User: The target is the bacterial ribosomal silencing factor RsfS: MTKKKLITSRALATIIAQAALDIKAFDLNVIDVRKHIDFADFFVILSGRSDRQVQAICNNILDKCGKKAVSPLGVEGYNSGHWILMDFGDVIVHIFYEETRDFYALDKLWGGAPSIQLKVH

The starting minibinder is: MKYSEVYKKLSKDKILLELAIRVFPNFSERVEKGEEIDDNELRILVRYMGVLLRNEAEKKGKKKISFFGKEFDSADDFAEYLFKALKE

The predicted pose of the binder on its target:
Amino acid sequence: MTKKKLITSRALATIIAQAALDIKAFDLNVIDVRKHIDFADFFVILSGRSDRQVQAICNNILDKCGKKAVSPLGVEGYNSGHWILMDFGDVIVHIFYEETRDFYALDKLWGGAPSIQLKVH
Amino acid sequence: MKYSEVYKKLSKDKILLELAIRVFPNFSERVEKGEEIDDNELRILVRYMGVLLRNEAEKKGKKKISFFGKEFDSADDFAEYLFKALKE
């Protein structure tokens, strides 16, 4: 068992969302999936306006989370920048290139799991 | 393609079927209703299945996913292999 300070999944999702918004990510949607799946609490879904901005959003999330000693278990799709998945365990982050976002319609796949509001500035 | 076709192919391996049901808990209901799955939805399913397998490998101290007598360097490498196999 690690001795790291436990951060709540909601607090982690908030840090992630804020890091993304700080560099102009848009269309933030946070979905509470706790009643729908058994492997995560929240999906954080965001968009960037280019593949390079999507990569930059991912990098800033890594930087800000790393300063709090939090690292993802894995990152997929970084090289293309069209759909990056960051797996933080209880929080899964999806960063879409704007043109790709609607193709996957992630918000609709898990039985209408509710969107929640995070305290972001 | 229909969810029933995906179910039939995945049911040849209990682990894959169990993963698919974990990703989409209503998978069996979609099969029973004769629902179709498009390529984008299928890519979501297999990507998450790959992520779950990667996490299991990591719990065992491994860097790669071992499945079907093959090794995959990433969740997405597994997902692409499975996507192609399901579309055959």

Advisor: All structures and effects described here are computed, not measured in an experiment.

User: The binder's V51 rests against the target's L85 and D87. Is V to L at position 51 predicted to strengthen or weaken the complex?

Advisor: It is predicted to weaken it, so the starting design remains the parent. Leucine keeps both partners, and binder R47 gains a hydrogen bond to the backbone of target E76. These contacts don't explain the loss, though leucine's shape may fit less well.

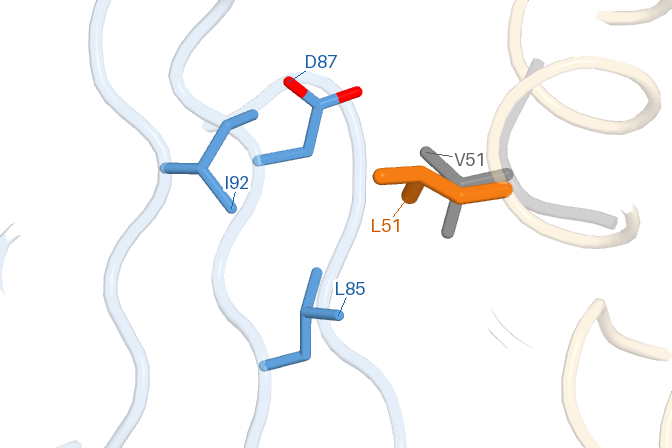
V to L at position 51 beside target L85, D87 and I92, with the old side chain gray, the new one orange and target residues blue. The close-ups each come from a single predicted structure, whose polar contacts are dashed; the description keeps to bonds found in a majority of the models.

User: Binder A75 lies against target E76 and makes a backbone hydrogen bond to it. What affinity change is expected for A to L at position 75?

Advisor: A large predicted decrease. Leucine still touches target E76, but binder positions 75 and 76 both lose their backbone hydrogen bonds to it. The extra bulk probably pushes this part of helix 5 away.

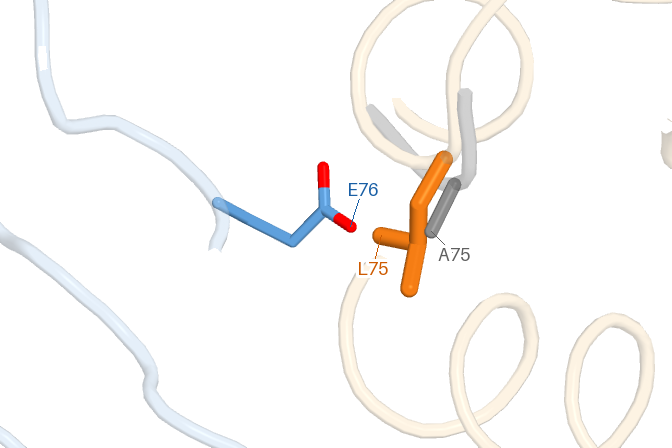
A to L at position 75, with target E76.

User: Binder S74, in a loop, only grazes target E76. Is S to N at position 74 expected to bind worse than the parent?

Advisor: No, predicted binding is about the same, and the parent stays. Asparagine also just brushes target E76, so neither side chain seems to contribute much.

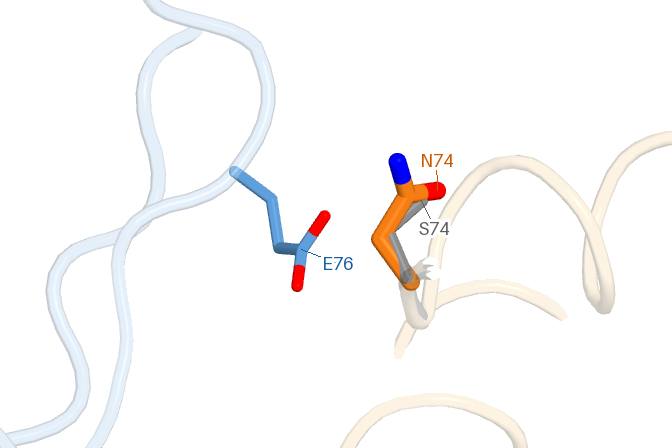
S to N at position 74, near target E76.

User: R22, in binder helix 2, forms a salt bridge with target D38. Does R to V at position 22 strengthen or weaken the modelled complex?

Advisor: It weakens the modelled complex. Valine touches target F39 instead, but that nonpolar contact apparently cannot make up for the lost charge pair.

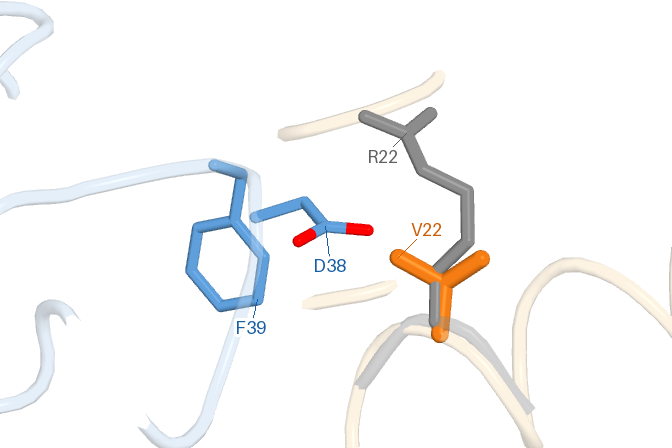
R to V at position 22, with target D38 and F39.

User: Returning to binder A75 and its backbone bond to target E76, what is the expected affinity change for A to H at position 75?

Advisor: A steep predicted drop. Histidine hydrogen-bonds to target E76, and other bonds form nearby, yet both backbone bonds from binder positions 75 and 76 disappear. As with leucine, size is the likely problem.

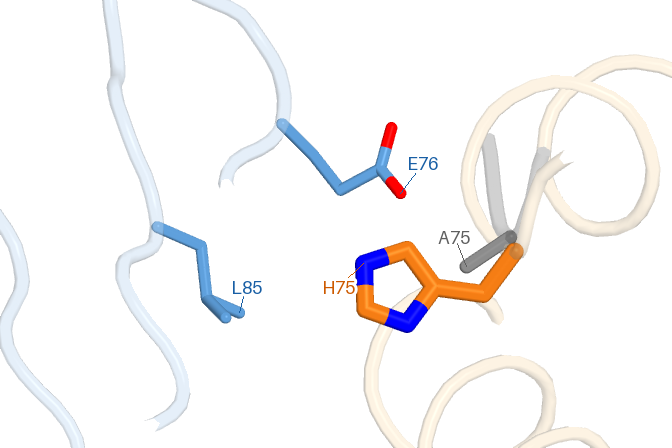
A to H at position 75, with target E76 and L85.

User: Binder D76 touches target E76 and makes a backbone hydrogen bond to it, though both are negative. Is D to H at position 76 predicted to bind worse than the parent?

Advisor: Yes, it is predicted to bind far worse. Histidine removes the like-charge pairing but hardly reaches target E76, and the backbone bond goes. Aspartate may support a local geometry that is worth more than the repulsion costs.

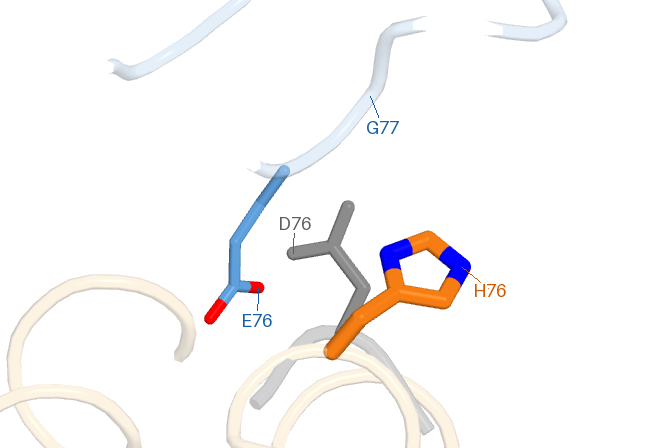
D to H at position 76, with target E76 and G77.

User: I44, in binder helix 4, sits among target W83, Y104, L106, L109 and W110. Is I to V at position 44 predicted to strengthen or weaken the complex?

Advisor: The prediction is a stronger complex, and this mutant becomes the parent. Valine keeps all those partners except W110, while binder R47 gains contact with target E76. The smaller side chain may let the helix settle more comfortably on this hydrophobic patch.

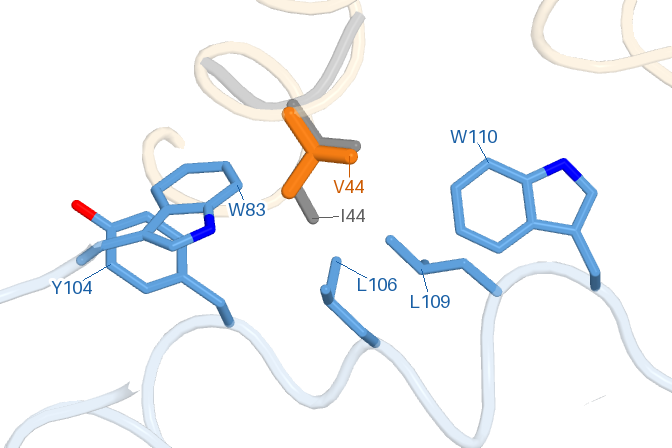
I to V at position 44, among target W83, Y104, L106, L109 and W110.

User: Farther along that helix, N55 hydrogen-bonds to target D87. How is affinity expected to change with N to R at position 55?

Advisor: It is expected to increase, so the parent now carries both V44 and R55. Arginine forms a salt bridge with target D87, touches G89, and hydrogen-bonds to the target backbone at F39 and G89. Its reach and positive charge probably suit this acidic site and the neighboring loops.

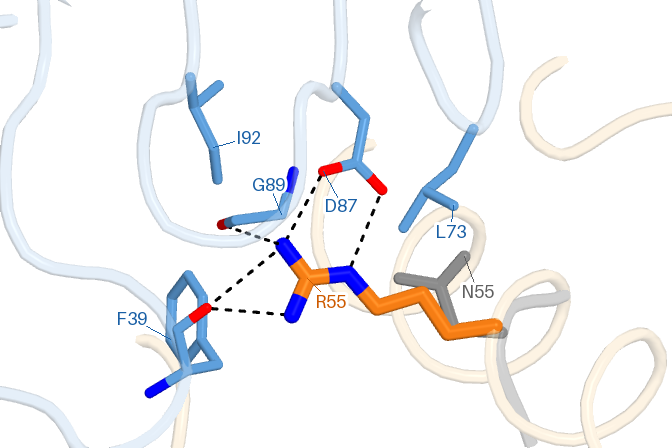
N to R at position 55, with target F39, D87 and G89.

User: Binder R47 lies across target E76, W83 and L85, hydrogen-bonding to the W83 backbone. Should we expect R to N at position 47 to bind worse than the parent?

Advisor: Yes, much worse in the prediction. Of those interactions, asparagine retains only the packing against target W83. It is probably too short to span this surface and reach the backbone.

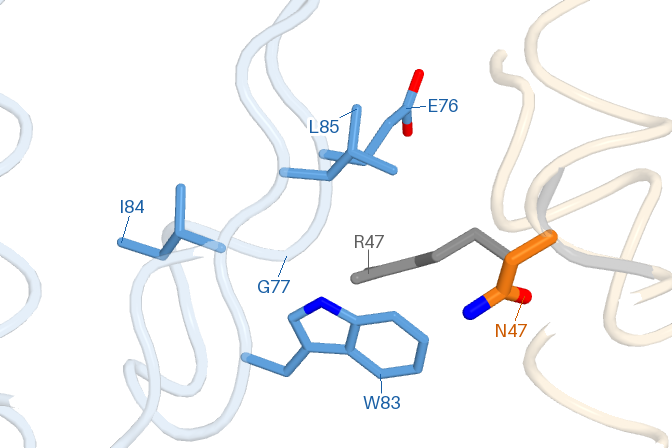
R to N at position 47, with target E76, W83 and L85.

User: N40, in binder helix 4, touches target F103 and Y104 and hydrogen-bonds to the F103 backbone. Does N to P at position 40 make the predicted complex stronger or weaker?

Advisor: Neither, so the parent is kept. Proline loses the hydrogen bond but still touches both aromatic residues, suggesting that the bond is dispensable.

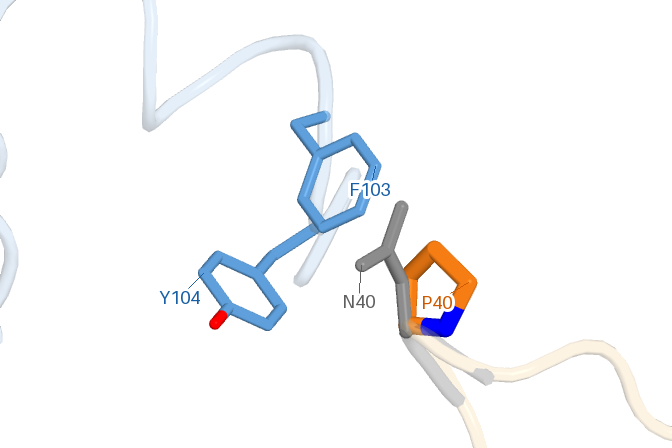
N to P at position 40, with target F103 and Y104.

User: Binder V23 makes a backbone hydrogen bond to target W110. What affinity change is expected for V to A at position 23?

Advisor: None to speak of is predicted. Alanine keeps the bond, which presumably has little need of valine's side chain. A few packing contacts shift elsewhere with no clear net effect.

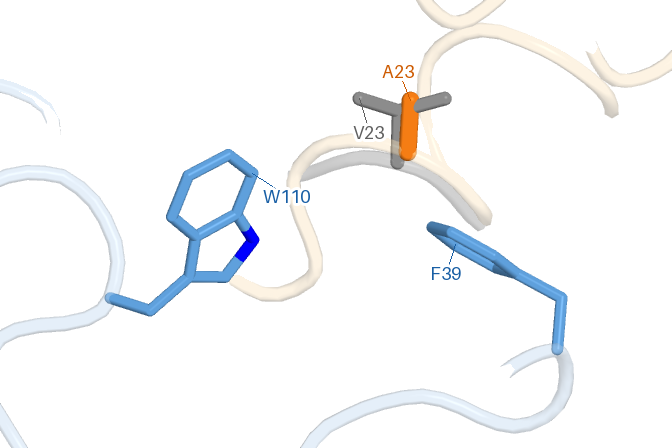
V to A at position 23, with target F39 and W110.

User: E88, at the binder's C terminus, has no lasting contact with the target. Is E to Q at position 88 expected to bind worse than the parent?

Advisor: No, predicted binding is similar. Binder R54 gains a hydrogen bond to the backbone of target L73, but glutamine itself stays off the interface, probably too distant for the lost charge to matter.

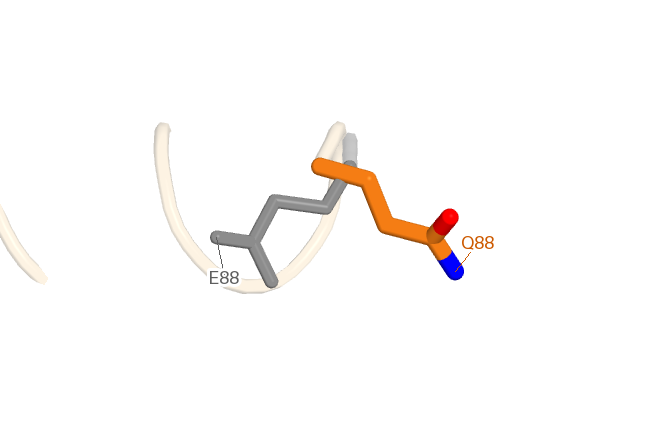
E to Q at position 88, with no target residue near enough to draw.

User: R54, in binder helix 4, forms salt bridges with target E76 and D87. Does R to H at position 54 strengthen or weaken the modelled complex?

Advisor: It does neither in the model. Histidine gives up both bridges and only skims target L73 and G74. The contacts don't explain this tolerance, although salt bridges exposed to water often contribute little.

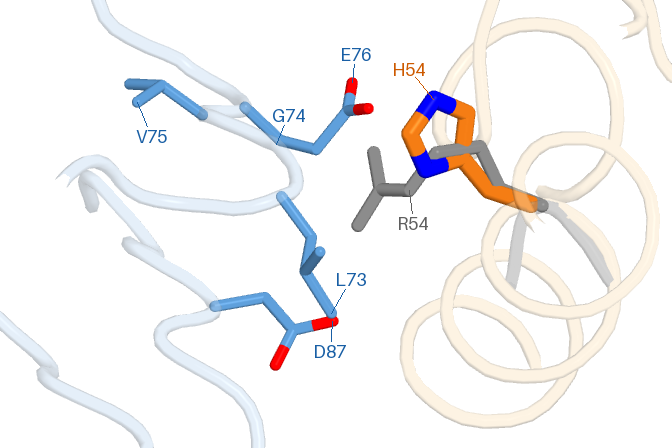
R to H at position 54, with target L73, G74, E76 and D87.

User: In the parent, R30 of helix 3 just brushes target L109. What is the expected effect on affinity of R to Q at position 30?

Advisor: Essentially none is predicted. Glutamine makes no consistent target contact, and there was probably little to lose.

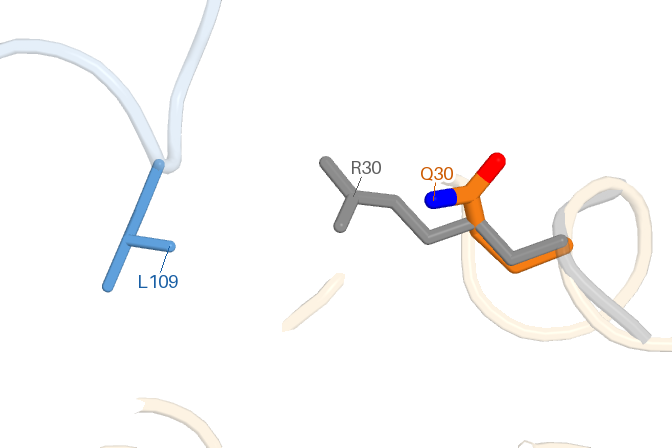
R to Q at position 30, near target L109.

User: Binder V51 still rests on target L85 and D87. Is V to I at position 51 predicted to bind worse than the parent?

Advisor: No, the two are predicted to bind about equally, and valine stays. Isoleucine touches the same residues. Like valine, and unlike leucine, it branches at the beta carbon, so shape may matter more than volume here.

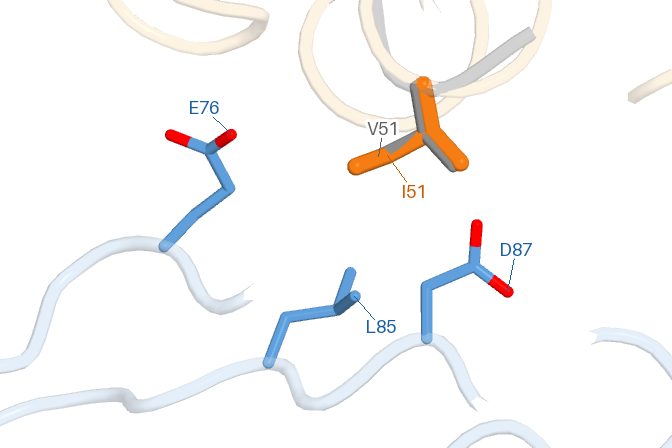
V to I at position 51, with target E76, L85 and D87.

User: Binder A75 retains its packing and backbone bond with target E76. In the current parent, does A to L at position 75 strengthen or weaken the predicted complex?

Advisor: It weakens the predicted complex. Leucine touches target E76, but both backbone bonds from helix 5 are again lost. The replacements in helix 4 apparently do not make room for it.

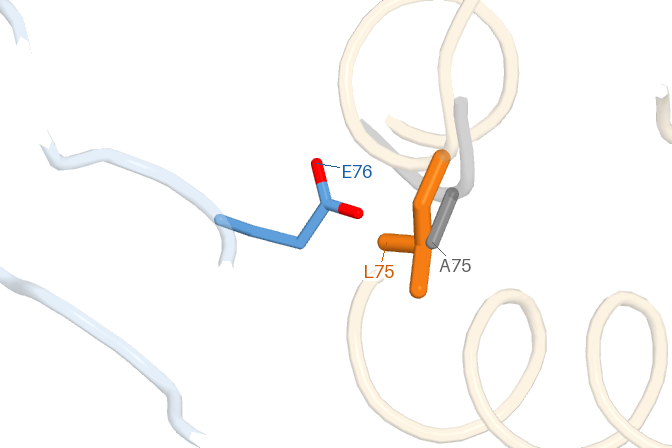
A to L at position 75 in the current parent, with target E76.

User: Which design comes out best overall?

Advisor: The mutant combining I to V at position 44 with N to R at position 55, which is predicted to bind far better than the start: MKYSEVYKKLSKDKILLELAIRVFPNFSERVEKGEEIDDNELRVLVRYMGVLLRREAEKKGKKKISFFGKEFDSADDFAEYLFKALKE

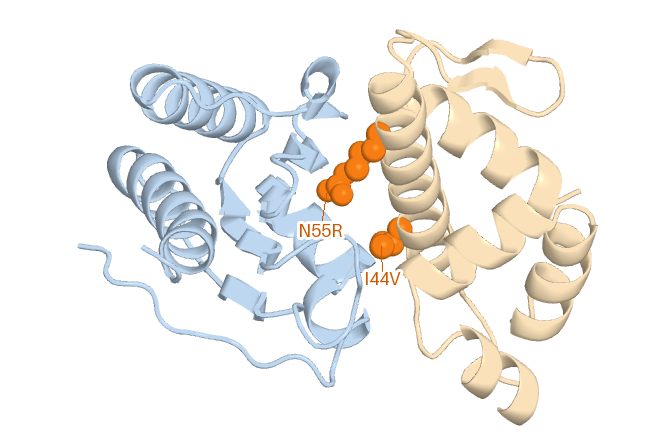
The final complex, with the target pale blue, the binder pale orange and the side chains that differ from the start as orange spheres.

User: What does this target want from a binder?

Advisor: The predictions favor an interface carried mainly by binder helix 4. They prefer compact valine at 44 against the target's hydrophobic patch, a long arginine at 47 across target W83 and L85, beta-branched valine or isoleucine at 51, and arginine at 55 beside target D87. Binder Y48 also nestles among target F39, F43, I92, H94 and W110, though no mutant tests it.

Beyond that helix, they favor arginine at 22 to pair with target D38, and binder A75 and D76 with their backbone bonds to target E76. The replacements tried at 23, 30, 40, 54, 74 and 88 make little difference. The predictions argue against bulk at 75, histidine at 76, leucine at 51, and short, uncharged side chains at 22 or 47.